Side-chain choices in a minibinder for bacterial tRNA pseudouridine synthase A

The starting design was a 76-residue minibinder, modelled with two helices and its N-terminal loop lying against bacterial tRNA pseudouridine synthase A. All structures and outcomes here were computed rather than measured, with each substitution judged from its predicted interface.

Target sequence: MRTIKLILEYDGTNYAGWQLQPNGLSIQEVVEGALARLLKEPVRLRASGRTDAGVHARGMVAAFDTDRSIPLRAFSDGLNALLPPDIAVRSADEALPGFNPRFAATGKHYRYTIHRGERRSPLVRLQSWHVRGALNLAAMREAARHLTGERDFASFRTAGCAARTTIRRVDAVEISDDGEMLTVDVHGSGFLRNMVRIMVGTLVEVGRGKLTPEHVAQMVVCPGVVPAGPTAPPQGLCLQKVRF

Starting binder: HDLDPDADPLETFRELGETWRIWRAARDPSPEFLREAMRYARIMIEQNRDSPDPRIQRYVREFQRILAEMERELAR

This is the structural model for those sequences.
Amino acid sequence: MRTIKLILEYDGTNYAGWQLQPNGLSIQEVVEGALARLLKEPVRLRASGRTDAGVHARGMVAAFDTDRSIPLRAFSDGLNALLPPDIAVRSADEALPGFNPRFAATGKHYRYTIHRGERRSPLVRLQSWHVRGALNLAAMREAARHLTGERDFASFRTAGCAARTTIRRVDAVEISDDGEMLTVDVHGSGFLRNMVRIMVGTLVEVGRGKLTPEHVAQMVVCPGVVPAGPTAPPQGLCLQKVRF
Amino acid sequence: HDLDPDADPLETFRELGETWRIWRAARDPSPEFLREAMRYARIMIEQNRDSPDPRIQRYVREFQRILAEMERELAR
């Protein structure tokens, strides 16, 4: 019995998220299908987490077990030959038995990309959120400082979130600007459904002057009472890395 | 700490069971992977102890026993 760890990259645009489901094509279904063709037997992937419909990844971690003694390159180059062009294996490695990326993960890094140009840009439309108008970056950074720490993030969950607890650790929320592209990098232990997208949507409302940094402080101090900004669209969000 | 908020409890219990099965069968298993599985098993038991679903209740009882086995393995 071998355990194989994959690091996966995907453009989530045409997919109903990571998770296998009956109502749309998922990344998991496509990768499991390619593995089944390669190994000539069914394969179940264990993943570090889920990404919602339309969300991207540079570093989703998945693992599976096999009794086949084929080279690791079959699970990178070989699998990539079977995968569609919007999904690829970045690396394949042997893991010790009992490795489960969901249970082993200690942190995740998400990046949200905002395109600030006056006019929409077709070339970045699938990997960014086009936000027109001036954004007060100083106010956004001030608000972001309230989001770090081990806090109750009940104000940052979506309707239908099934989480038993809303306590999460956010290690950093970093805002970087190169003039036209703005990135929000969020590091934390794990996140509630849509949590990062709600954080970004809220920060953009602060940038627009529609919310204050104090409003964001109150969302944390009075969890579940103070309303969030709108949820940012999925195409701006990308899972960068999972930490073990 | 953090569970996947969209995870199906039945799927999570099955995944924990598979992890335990693989760990027990390994020649040189990682104690750290067992500690990770134990942490999640404790969370799943606590969060689901009052579930009305009899399938989930069976898993809760099963994992109360499995957790004791895991603890004994770490003490070795």

The helices covered the target's stretch from L96 to A104. Binder residues E15, L16, E36 and Y40 gathered around the target's F103, while T19, I22, A26 and F33 lay along the preceding target loop. The binder's D2, D6 and E15 formed salt bridges with the target's R168, R193 and R102, respectively. Each design was made from the best one so far, called the baseline.

The first design made L16K in helix 1, where the leucine rested against the target's F103. It was strongly disfavored by the calculation, and the binder could not be placed reliably. A charged amine is probably a poor substitute for a hydrocarbon tucked against that ring.

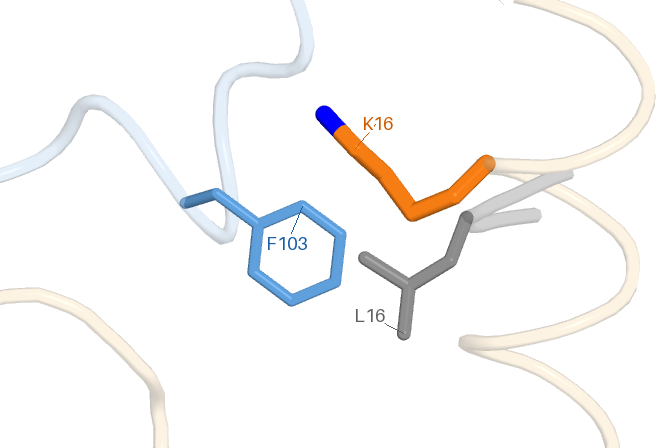
L16K beside target F103, with the old side chain in gray, the new one in orange and the target in blue. Dashes in these pictures mark polar contacts in a single prediction; only those that persist from model to model count as bonds in the text.

D2E lengthened a loop aspartate that paired with target R168 and hydrogen-bonded to S189. The prediction hardly moved. The glutamate touched S189 but made neither polar interaction, suggesting that those bonds contributed little.

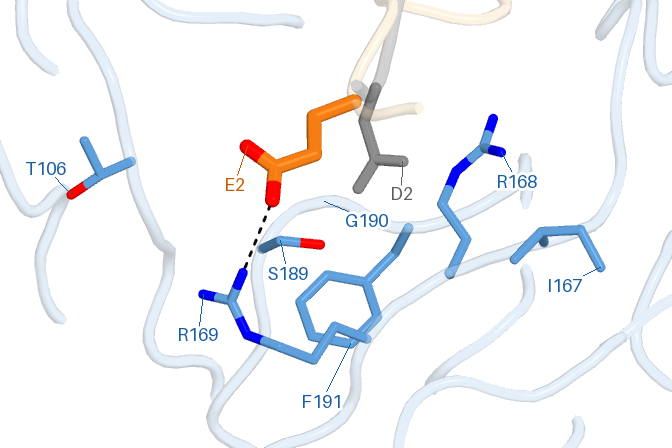
D2E with target residues including R168 and S189.

In helix 2, E36I replaced a glutamate lying against target F103 and A104. It came out ahead in the prediction and became the baseline. Isoleucine kept both neighbors and probably suited their nonpolar surface better than a carboxylate had. Elsewhere, binder P5 lost contact with target A163, and binder D6 with target R50.

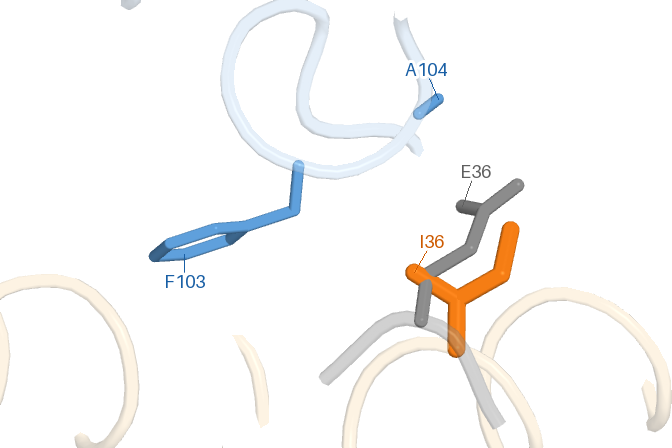
E36I with target F103 and A104.

D2H changed an aspartate that now only grazed target S189. Predicted affinity stayed about level. Histidine hydrogen-bonded to target E150 and the backbone of I167, and leaned on I167 and R168, but these additions brought no evident benefit.

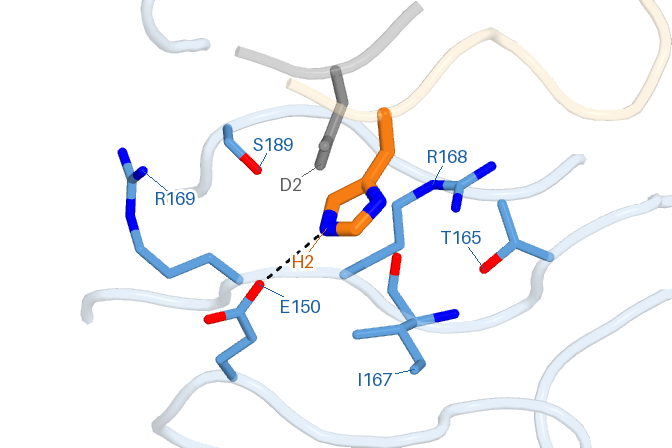
D2H with target residues including E150, I167 and R168.

W23L+F33M exchanged two aromatics: the tryptophan touched target G98, and the phenylalanine spanned target L96 through F99. The pair was strongly favored by the calculation and was carried forward. Leucine kept G98, and methionine kept L96, G98 and F99. Among other shifts, binder I22 reached target M1 and binder D6 gained a salt bridge to R193, while T19 lost a hydrogen bond to target N100. Less bulk may have let the helices settle better, though this design alone could not assign the credit.

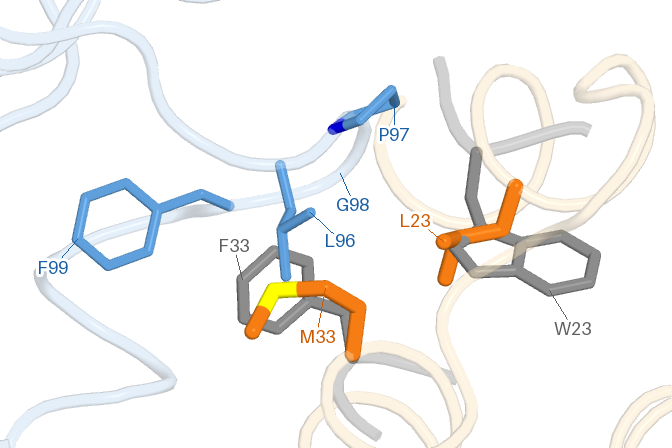
W23L+F33M with target L96, P97, G98 and F99.

L23F put a ring in place of the leucine touching target G98. This design fell far behind in the prediction. Phenylalanine found no consistent contact with the target, perhaps because a rigid ring could not fit against the backbone exposed at glycine.

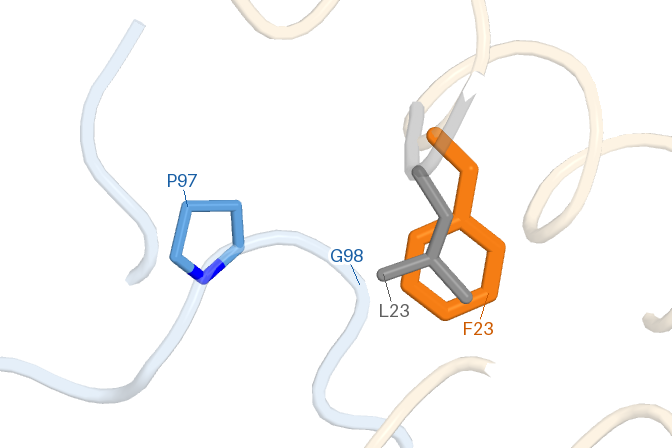
L23F with target P97 and G98.

D2F+A7K altered two loosely engaged loop residues, with D2 skimming target S189 and G190, and A7 skimming target R50 and R102. The combination was expected to reduce affinity sharply, and it gave no dependable binding pose. Lysine may have been repelled by the arginines, but its effect could not be separated from the phenylalanine's.

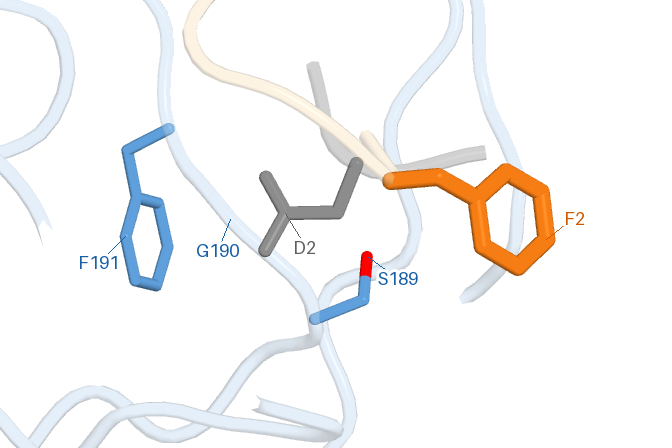
D2F laid onto the earlier design's pose, with target S189, G190 and F191.

T19M lengthened a helix 1 residue that sat against target G98. The calculation was indifferent. Methionine held that contact while binder L23 and M33 lost theirs with the same glycine, so it may simply have displaced its neighbors.

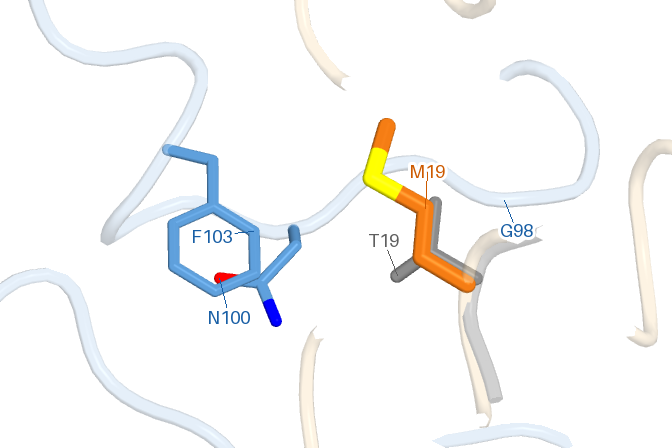
T19M with target G98, N100 and F103.

Y40R replaced a helix 2 tyrosine that leaned on target F103. It was expected neither to help nor to hurt. Arginine also reached F103, which suggested that an aromatic ring was unnecessary here.

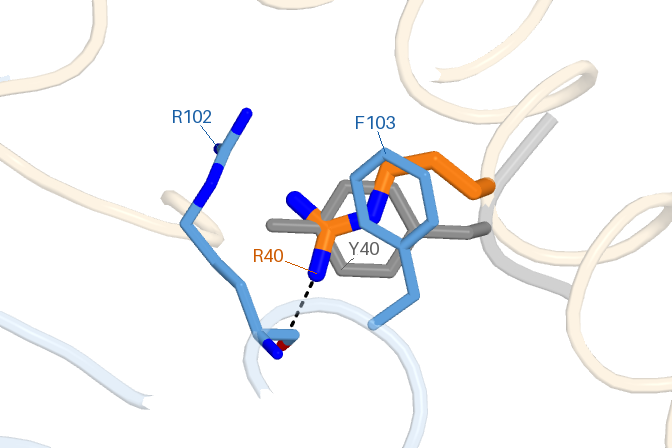
Y40R with target R102 and F103.

I36V trimmed one carbon from the isoleucine against target F103 and A104. The design came out about even in the prediction, and I36 stayed. Valine retained both contacts, so a smaller branched hydrophobe apparently sufficed.

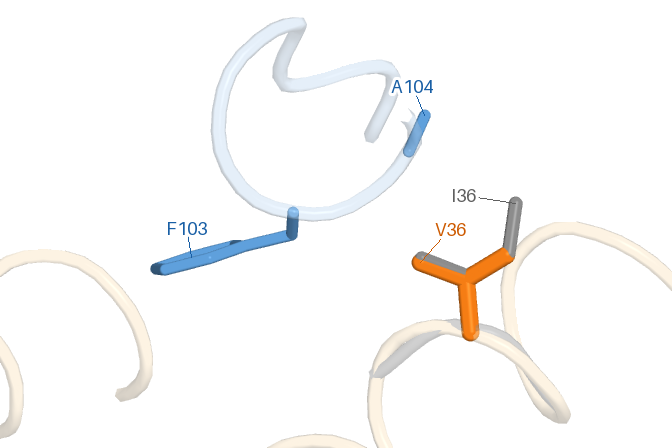
I36V with target F103 and A104.

L16F enlarged the leucine beside target F103. The calculation disfavored it heavily. Phenylalanine still touched F103, but binder T19 gained contacts with target N100 and F103, and binder M33 left target G98. The ring may have disturbed the seating of the helices, implying that shape mattered here as well as hydrophobicity.

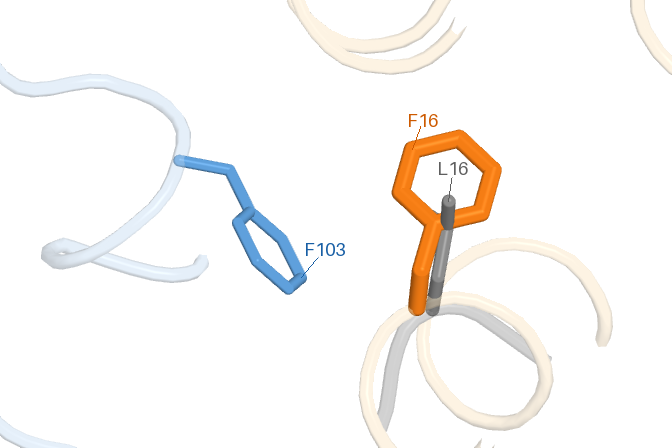
L16F with target F103.

L23I moved the branch point of the side chain resting on target G98. Expected affinity was essentially unchanged. Isoleucine only brushed P97 and G98, while binder A26 picked up target P97. Either aliphatic isomer seemed acceptable, and leucine remained.

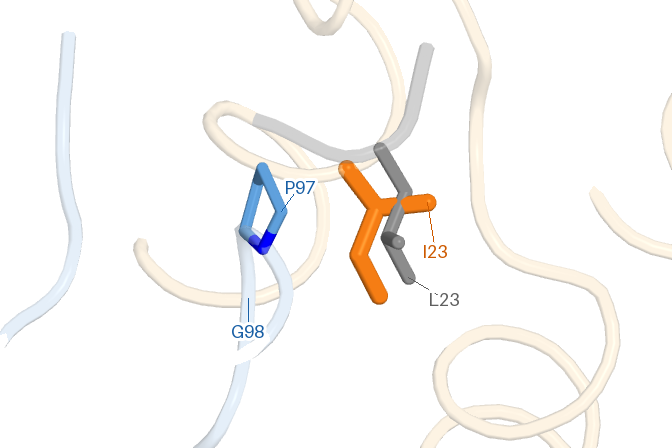
L23I with target P97 and G98.

Y40A cut the tyrosine against target F103 down to a methyl group. It was expected to enhance affinity and joined the baseline. Alanine still touched F103, while binder L3 now reached that ring and binder P5 met target R168. Since the long arginine had made no difference, the gain plausibly came from freeing room around F103.

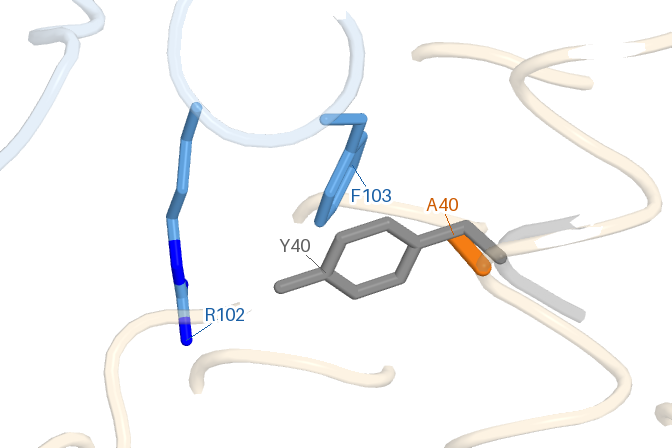
Y40A with target R102 and F103.

L23H brought a polar ring to the position where leucine met target G98. It came out behind in the prediction. Histidine held no lasting target contact, and binder T19 also lost G98. As with phenylalanine, a flat ring seemed to fit this spot poorly.

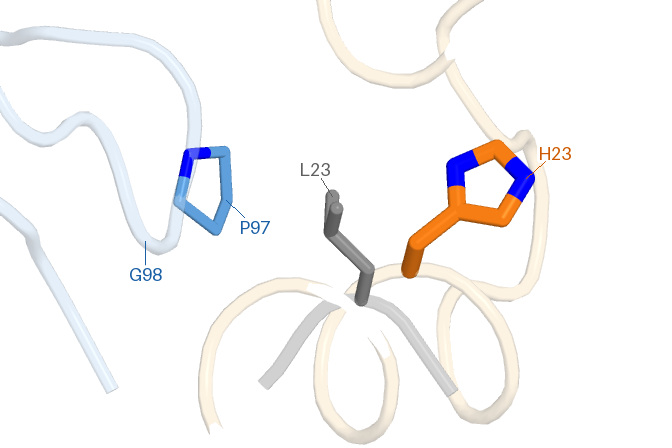
L23H with target P97 and G98.

M33F restored the starting residue where methionine touched target L96, G98 and F99. The calculation showed no real preference, so M33 was kept. Phenylalanine covered those residues plus P97. This tolerance pointed to W23L as the likely source of the earlier paired gain.

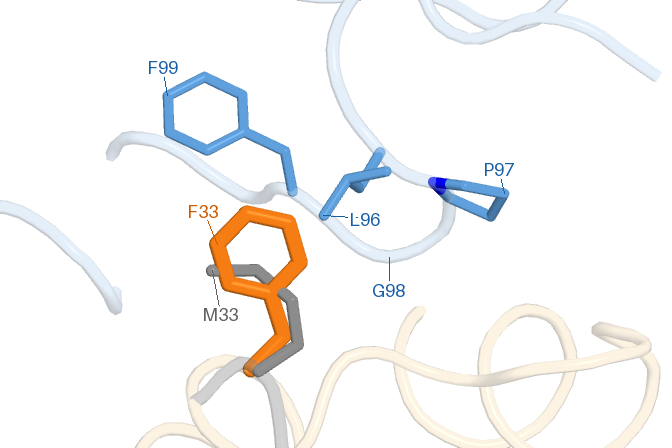
M33F with target L96, P97, G98 and F99.

I22Y changed a helix 1 isoleucine nestled against target M1, P97 and G98. It was expected to hurt badly. Tyrosine kept the same partners, but binder T19 and L23 both came away from G98, as though the larger side chain propped the helix off the loop.

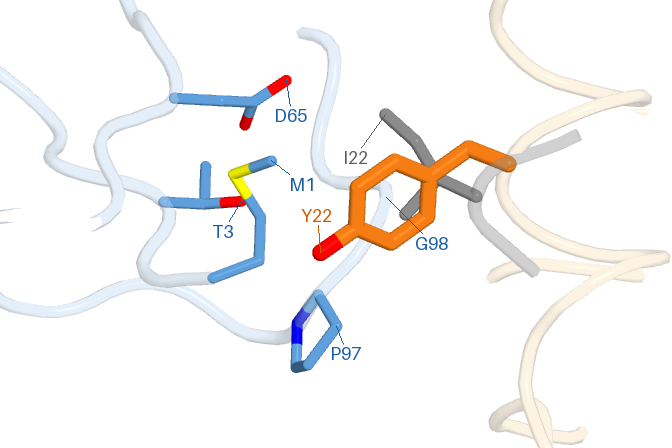
I22Y with target residues including M1, P97 and G98.

E11D+L16E shortened a glutamate at the fringe of target R50 and put an acid in place of the leucine on target F103. The prediction placed it far behind the baseline, with no trustworthy pose. Given the L16K result, charge at position 16 was the likelier cause, although E11D was never tested alone.

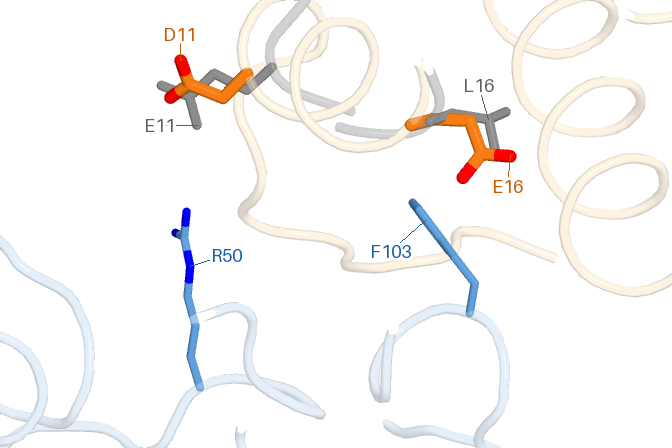
E11D+L16E with target R50 and F103.

D2V+L23W replaced the aspartate that glanced off target S189 and the leucine on target G98. This pair was disfavored by the calculation. Valine touched target R168, tryptophan made only slight contact with target P97, and binder I22 lost target M1. Tryptophan was the more probable culprit, since other rings at 23 had fared poorly and single substitutions at 2 had been neutral.

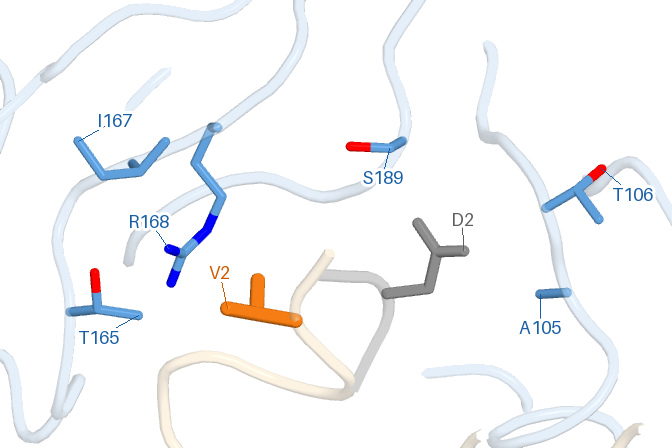
D2V with target residues including R168 and S189.

The best design overall carried W23L+F33M+E36I+Y40A. It came out far ahead of the start in the prediction, with a confidently modelled interface.

Final binder: HDLDPDADPLETFRELGETWRILRAARDPSPEMLRIAMRAARIMIEQNRDSPDPRIQRYVREFQRILAEMERELAR

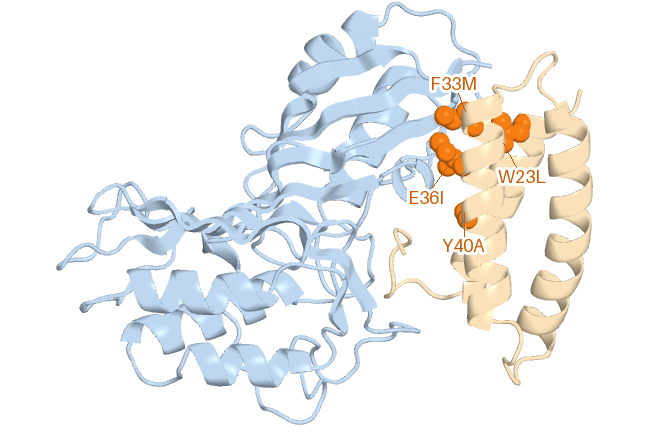
The final complex, with the target in pale blue, the binder in pale orange and side chains that differ from the start as orange spheres.

Taken together, the predictions favored a close, mostly nonpolar fit around the target's F103. On the binder, that meant leucine at 16, isoleucine or valine at 36, and a small residue such as alanine at 40. Against the target's P97 and G98, they favored branched aliphatic side chains: isoleucine at 22 and leucine or isoleucine at 23. Position 33 accepted methionine or phenylalanine, and 19 accepted threonine or methionine.

Polar contacts bordered this core in the final model. Binder D4, E15 and E18 paired with target R50, R102 and R44, respectively, and binder T12 hydrogen-bonded to R102, though none of those binder residues was varied. Extra contacts from position 2 offered no predicted advantage. The things to avoid, by these calculations, were charge at 16, an acid at 36, unnecessary bulk at 40, and aromatic rings at 16, 22 or 23.